Q: The target is the ribonuclease VapC from Pseudomonadota; the sequence may be one domain of it. Target sequence: MVIDTSAIIAIAFDEPEAGSFETRIADDPVRLISAATVFETSMVLESRLGEQGGSELDLWLHRINAEIVPVSADHSDQARRAWRRYGKGRHPAGLNFGDCFAYALAKLTNEPLLFKGNDFSETDIQAVTGIEREHPNI
The binder is a nanobody, numbered sequentially along the chain shown. Starting sequence: QVQLQESGGGLVQPGGSLRLSCAASGSPISDYSMGWYRQPPGKQREWVATITRYGNTYYADSVKGRFAISRDNAKNTVYLQMNDLKPEDTAVYYCNASVGLLRSWGQGTQVTVSS

Co-folded model of the target and the binder:
Amino acid sequence: MVIDTSAIIAIAFDEPEAGSFETRIADDPVRLISAATVFETSMVLESRLGEQGGSELDLWLHRINAEIVPVSADHSDQARRAWRRYGKGRHPAGLNFGDCFAYALAKLTNEPLLFKGNDFSETDIQAVTGIEREHPNI
Amino acid sequence: QVQLQESGGGLVQPGGSLRLSCAASGSPISDYSMGWYRQPPGKQREWVATITRYGNTYYADSVKGRFAISRDNAKNTVYLQMNDLKPEDTAVYYCNASVGLLRSWGQGTQVTVSS
């Protein structure tokens, strides 16, 4: 699988999907993350948690044995194609800068994408399945 | 660093009930989200239930309506009430405490549901 920022943030802040995401990551021996996604995720975590959020991300990526994939020219070209088709202001999916790199890696590797929310579901991306949607019991 | 110890596992017939306990030490659980995971024979560990530090509860679809997670911050303990147990619930059950991306795990307790 390819892991999007939205999935990591859901795990970090105990969102309803967190348990399902961790189960699916543990079940898949292929765990890819774009270097662009790592940077995006580190900015979000450090803005909310301080510098330890970035250190926790590094430890977590090591614990799950994730492969951090460099951004190549081919990734950039695929990200541009994703933006042309699904980009913010161009399509209801509204993919932003970071989304396009997660999409690009998933397309180039033919791996399903792990994400939270509906943005990528409006695209042709192959999604990781078996994510359990929770209802608040409060 | 929080340390976790599970108890209350055992052998039970289908349709029966068990209550698992997770006693925490070293830190108060009031600052942690607490969860239960299970590892069925020959399978990977899977998520079962979560209770946030604010008391919100979430369940895997396979256990929803049968299991109930609760926390007692004063006793530093988390519970999993398991009702209407089925053979597929057979697993080692692990308690988990989380903050951010940090995770602490117990040693696990065996639950066996045999017909």
What do the verdicts on binding rest on?

A: Structures and outcomes alike are computed, not measured: each verdict reflects how a structure prediction model scored the modelled interface.

Q: Take S to N at position 98, in the binder's CDR3. Does that design outperform the starting one at binding?

A: No, it is predicted to underperform, so the starting sequence remains the working design. The binder's S98 hydrogen-bonds to D14, an acidic loop residue of the target. N98 is also polar, but the model does not settle on a reliable placement for the variant, so its new contacts can't be read. One plausible reason is size: N is bulkier than S, and a spot that suits a small hydroxyl may not accommodate it.

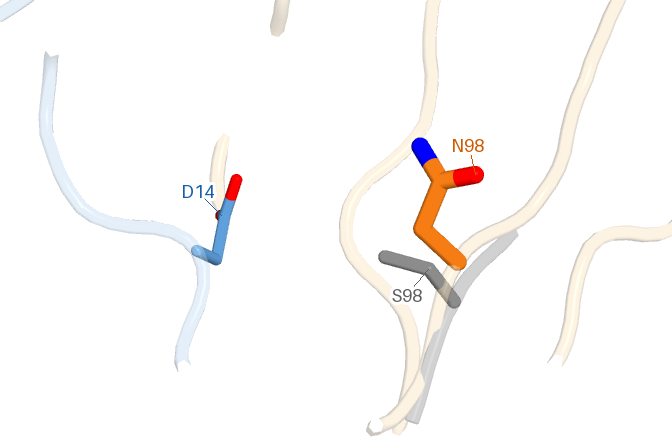
Close-up of S98N near target residue D14, with the old side chain in gray, the new one in orange and the target's residues in blue. Dashes in these pictures mark polar contacts in a single prediction; only those that persist from model to model count as bonds in the text.

Q: Next is Y to L at position 58, in CDR2. Is it correct to say that this substitution outperforms the working design in binding the target?

A: Incorrect; it is predicted to underperform, and Y58 stays. In the working design, the binder's Y58 lies against P16 and E134, both in target loops. L58 is still nonpolar but has no aromatic ring, and its modelled position is too uncertain to compare contacts. The likely loss is the broad, flat face that Y offers to the proline.

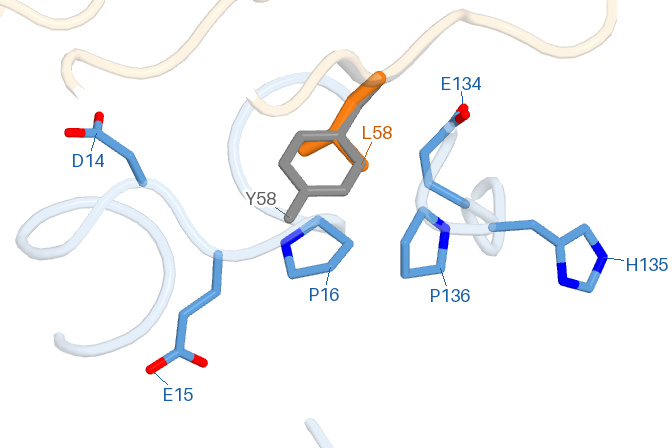
Close-up of Y58L, laid onto the earlier design's pose, with target residues D14, E15, P16, E134, H135 and P136.

Q: Now two substitutions together in CDR3: L to W at position 101 and R to H at position 103. Would the pair leave the binder binding the target any differently from the working design?

A: Yes, more weakly, by prediction, so neither is carried forward. The binder's L101 sits among I8, I11, A12, E56, L57 and W60 of the target, a mostly greasy helical surface, and its backbone hydrogen-bonds to E56. The binder's R103 forms a salt bridge with the target's E22, and its side chain hydrogen-bonds to the backbone of I11. The variant has no dependable modelled pose. W may be too large for the space L fills, and H is shorter than R and less reliably charged, but this design can't say which change does the harm.

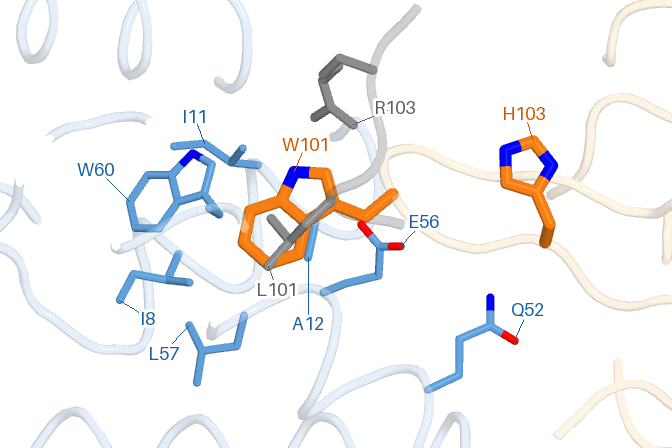
Close-up of L101W and R103H with target residues I8, I11, A12, Q52, E56, L57 and W60.

Q: Consider S to M at position 33, in CDR1. Does this design retain, exceed or fall short of the binding of the working design?

A: It is predicted to fall short, and S33 is kept. The binder's S33 touches the target's D14 and hydrogen-bonds to it. M33 is longer and cannot make a hydrogen bond of that kind through its side chain. The variant's placement is unsure, but swapping a small polar group for a greasy one beside an acid is a reasonable explanation.

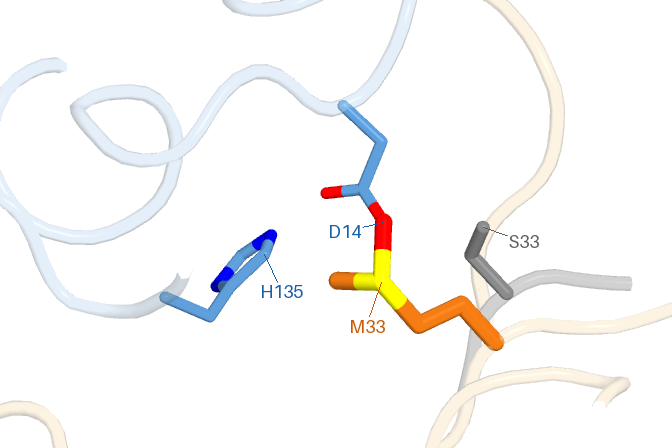
Close-up of S33M with target residues D14 and H135.

Q: What about L to R at position 102, in CDR3? Does it lose or gain affinity relative to the working design?

A: It is predicted to gain affinity, and by a large margin, so R102 enters the working design. The binder's L102 rests against E56, a helical residue of the target, without answering its charge. R102 keeps that contact and adds a salt bridge to E56. Pairing opposite charges probably accounts for much of the gain. It comes even though the binder's T57 loses its hydrogen bond to the target's N137.

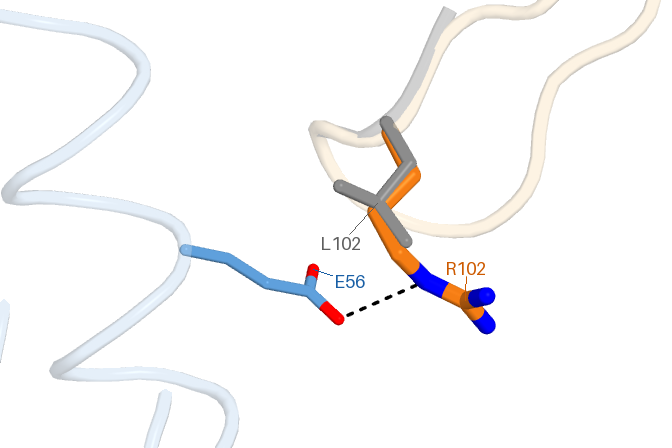
Close-up of L102R with target residue E56.

Q: With R102 in place, try Y to A at position 59, in CDR2. Does that design outperform the working design at binding?

A: No, the prediction is that it underperforms, and Y59 stays. The binder's Y59 makes only a marginal contact with the target's E134, and A59 makes no lasting one. Removing a large side chain costs that light touch, though so small a contact may not explain the whole result.

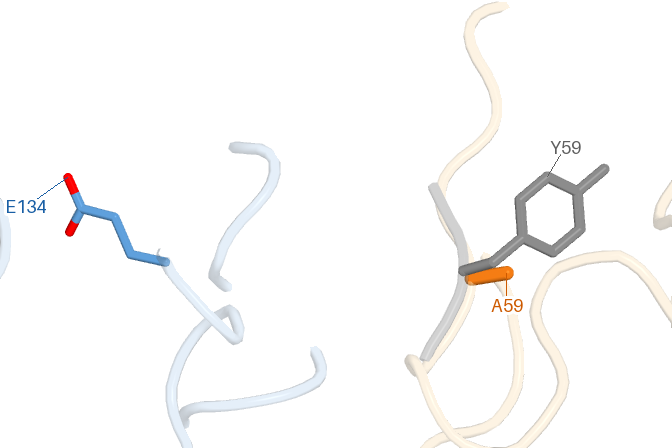
Close-up of Y59A with target residue E134.

Q: R to N at position 103, in CDR3: is it correct to say that it outperforms the working design in binding the target?

A: Incorrect; it is predicted to underperform badly, and R103 is retained. The binder's R103 reaches the target's E22 with a salt bridge and hydrogen-bonds to the backbone of I11. N103 is polar but shorter and uncharged, so it cannot form that salt bridge. The model gives no trustworthy view of what it does instead; the missing charge is the likeliest cost.

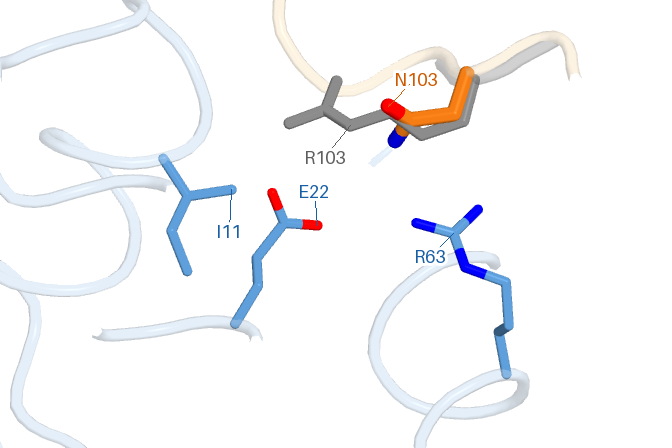
Close-up of R103N, laid onto the earlier design's pose, with target residues I11, E22 and R63.

Q: Another pair: T to L at position 57, in CDR2, and G to H at position 100, in CDR3. Would they leave the binder binding the target any differently from the working design?

A: Yes, more strongly, by prediction, and both are carried forward. The binder's G100 has no side chain and only grazes I11, A12 and E56. H100 packs against the target's F13 and L49, so added contact from its ring may contribute to the gain. At position 57, T only brushes E134, and L57 makes no steady contact. The binder's R103 also gives up its hydrogen bond to the backbone of I11, while keeping its salt bridge to E22. Because the substitutions arrive together, their separate effects stay unknown.

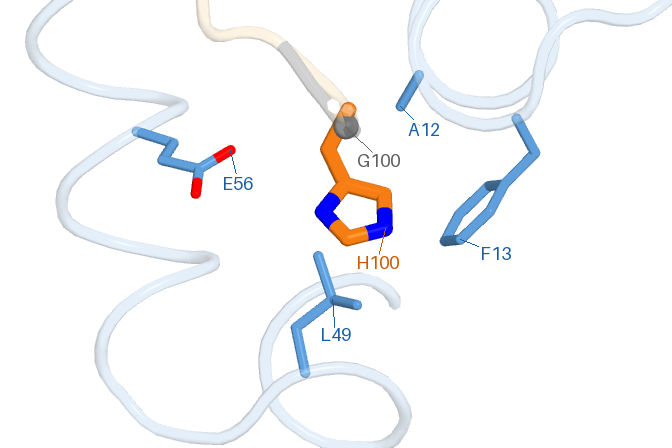
Close-up of G100H with target residues A12, F13, L49 and E56.

Q: Back to position 58, this time Y to K. Does the design retain, exceed or fall short of the binding of the working design?

A: It falls far short, according to the prediction, so Y58 remains. The binder's Y58 now packs on the target's P16. K58 brings a positive charge, and acidic E134 is nearby, yet no well-defined pose emerges. As with L, the aromatic ring is gone; the chance of a charge pairing does not appear to make up for it.

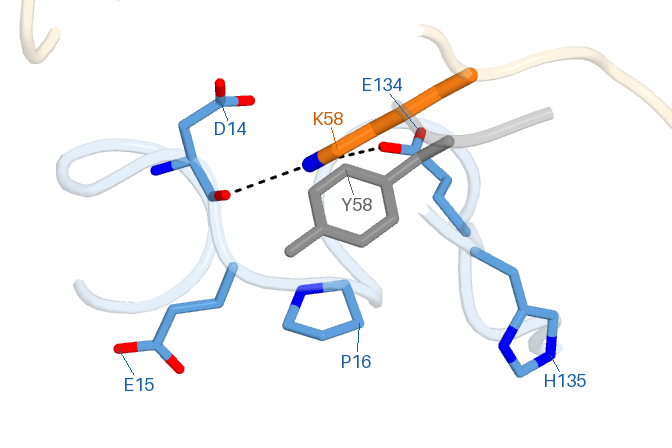
Close-up of Y58K with target residues D14, E15, P16, E134 and H135.

Q: And R to M at position 103? Does it lose or gain affinity relative to the working design?

A: It is predicted to lose a great deal of affinity, and R103 stays. The binder's R103 holds its salt bridge with the target's E22. M103 is long and flexible but carries no charge, and its position is poorly resolved. Together with the N variant, this suggests that neither polarity nor length alone can stand in for the positive charge here.

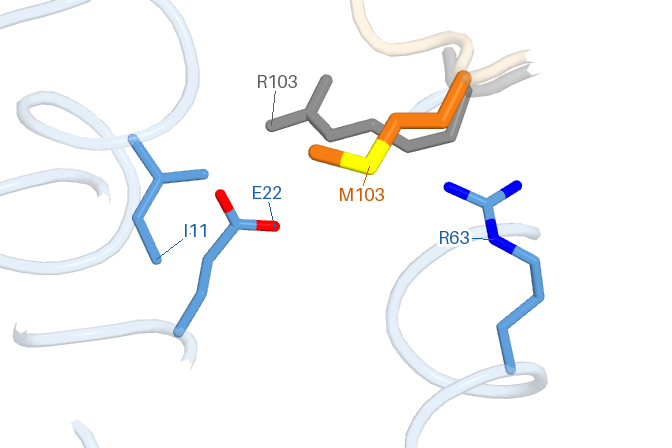
Close-up of R103M, laid onto the earlier design's pose, with target residues I11, E22 and R63.

Q: L to Y at position 101, in CDR3. Does this design outperform the working design at binding?

A: No, it is predicted to underperform by a wide margin, and L101 is kept. The binder's L101 is surrounded by I8, I11, A12, E56, L57 and W60 of the target, and its backbone now hydrogen-bonds to both E56 and R63. Y101 is bulkier and carries a polar hydroxyl, either of which could sit badly in a greasy site sized for L. Its actual contacts can't be judged from the model.

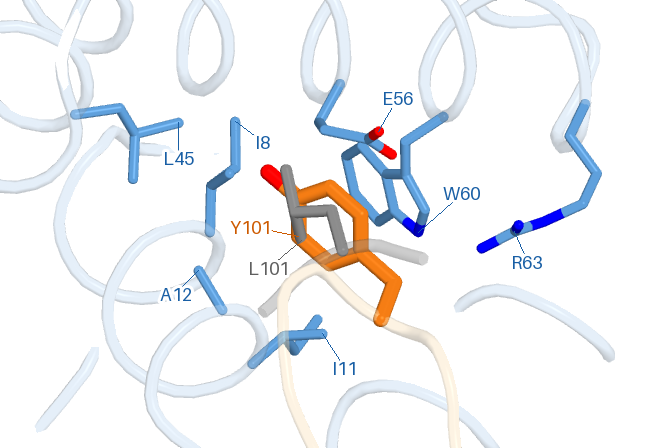
Close-up of L101Y with target residues I8, I11, A12, L45, E56, W60 and R63.

Q: R to K at position 102 keeps the positive charge. Is it correct to say that it outperforms the working design in binding the target?

A: Incorrect; the prediction is that it underperforms greatly, so R102 stays. The binder's R102 both packs on the target's E56 and forms a salt bridge with it. K102 could in principle pair with the same acid, but the model does not place it with confidence. Charge alone therefore seems insufficient; R's larger, flatter charged group may suit this spot better.

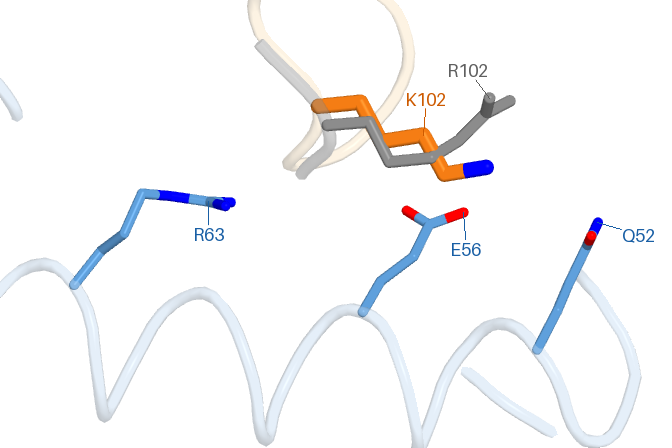
Close-up of R102K with target residues Q52, E56 and R63.

Q: Y to E at position 54, in CDR2: would that leave the binder binding the target any differently from the working design?

A: Yes, more strongly, by prediction, and E54 joins the working design. Neither the binder's Y54 nor E54 makes a steady contact with the target, so the contacts don't explain the improvement. It is a computed gain without a visible cause at the interface.

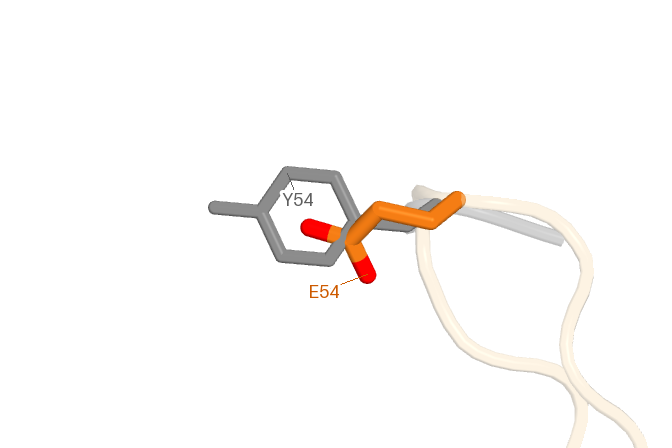
Close-up of Y54E, with no target residue close enough to be drawn.

Q: Now L to I at position 101, a side chain of the same size and greasiness. Does it retain, exceed or fall short of the binding of the working design?

A: It is predicted to fall far short, and L101 remains. I101 still packs on I11, A12, E56, L57 and W60 of the target, but contact with I8 is gone, as are the backbone hydrogen bonds to E56 and R63. The binder's K64 gains a salt bridge with the target's E134, which evidently doesn't compensate. Since I differs from L mainly in where it branches, side-chain shape seems to matter here as well as greasiness.

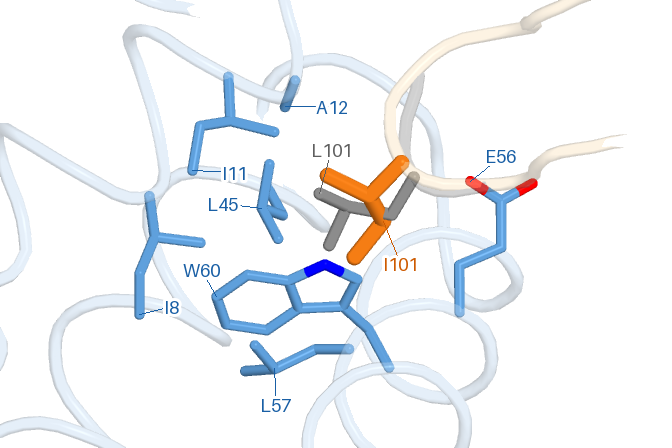
Close-up of L101I with target residues I8, I11, A12, L45, E56, L57 and W60.

Q: At the other extreme, L to G at position 101. Does it lose or gain affinity relative to the working design?

A: It loses much of its affinity in the prediction, and L101 is kept again. G has no side chain to fill the space the binder's L101 occupies among the target's I8, I11, A12, L57 and W60. The loop's placement also becomes unreliable in the model. The lost greasy contact is a sufficient likely reason.

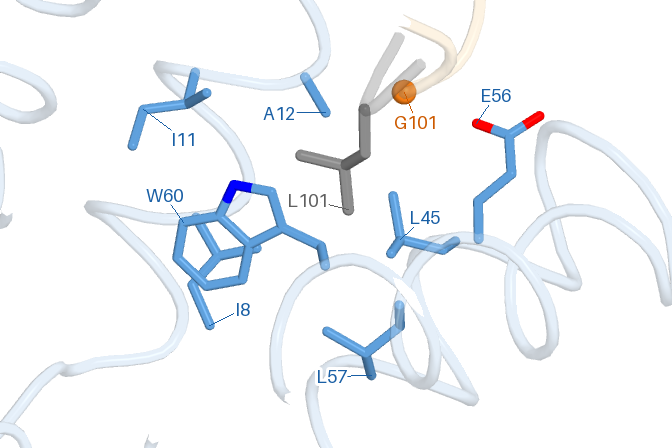
Close-up of L101G, laid onto the earlier design's pose, with target residues I8, I11, A12, L45, E56, L57 and W60.

Q: Y to F at position 58 removes only the hydroxyl. Does this design outperform the working design at binding?

A: No, the two are predicted to perform about alike, so the working design keeps Y58. F58 still packs on the target's P16 and also touches E134, while the binder's K64 gains a salt bridge with E134. The ring, common to Y and F, appears to be what counts; the hydroxyl looks dispensable.

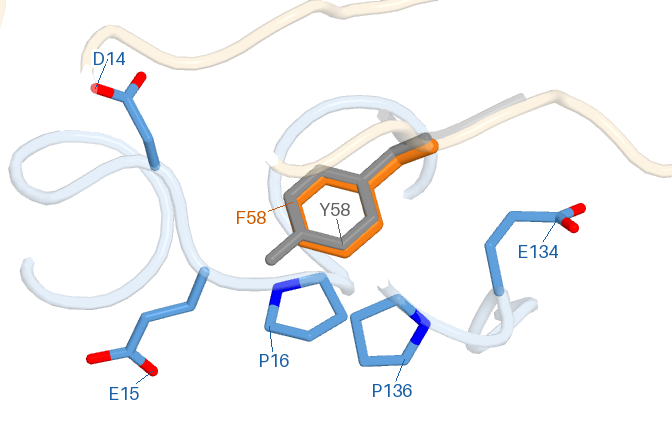
Close-up of Y58F with target residues D14, E15, P16, E134 and P136.

Q: One more pair in CDR3: H to S at position 100 and L to F at position 101. Is it correct to say that together they outperform the working design in binding the target?

A: Incorrect; they are predicted to underperform severely, and neither is adopted. The binder's H100 packs on the target's F13 and L49, which the smaller S could hardly cover as well. F101 is greasy like L but larger and rigid, so it may not fit the same site. The variant's pose is too uncertain to check either idea, and the loss can't be divided between the two.

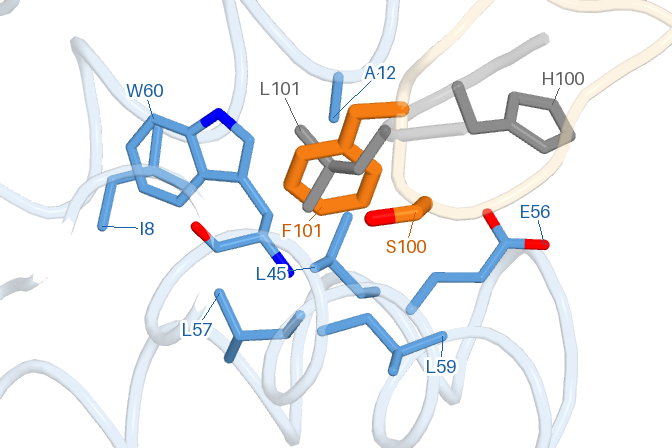
Close-up of L101F and H100S with target residues I8, A12, L45, E56, L57, L59 and W60.

Q: Which design stands as the best overall?

A: The one carrying Y54E, T57L, G100H and L102R, predicted to bind far better than the starting design. Final sequence: QVQLQESGGGLVQPGGSLRLSCAASGSPISDYSMGWYRQPPGKQREWVATITREGNLYYADSVKGRFAISRDNAKNTVYLQMNDLKPEDTAVYYCNASVHLRRSWGQGTQVTVSS

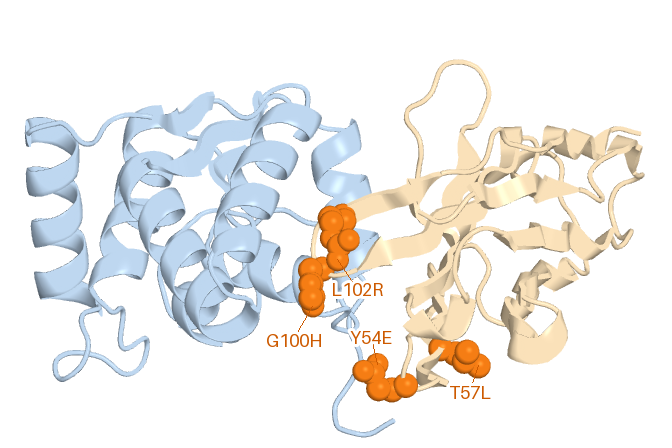
The whole final complex, with the target in pale blue, the binder in pale orange and the side chains that differ from the start as orange spheres.

Q: What, then, does this target want from a binder?

A: The predictions favor a CDR3 that combines one greasy anchor with two positive charges. At position 101, keep L against the target's I8, I11, A12, L57 and W60: I, G and Y each fare far worse alone, and W and F fail in pairs. At 102, R suits E56, and K does not replace it. At 103, R suits E22; N and M both lose heavily, and H fares poorly alongside another change. At 100, H covering F13 and L49 looks favorable, though it was only ever changed together with another residue.

Around the edge, position 58 needs an aromatic ring against P16, either Y or F, and not L or K. Small, polar S is favored at 33 and 98 near D14, where M and N respectively do worse. Y59 is better kept than cut to A. E54 helps for reasons the contacts don't show, and the share due to L57 is unknown. Above all, avoid reshaping the greasy anchor or removing the charges that face E22 and E56.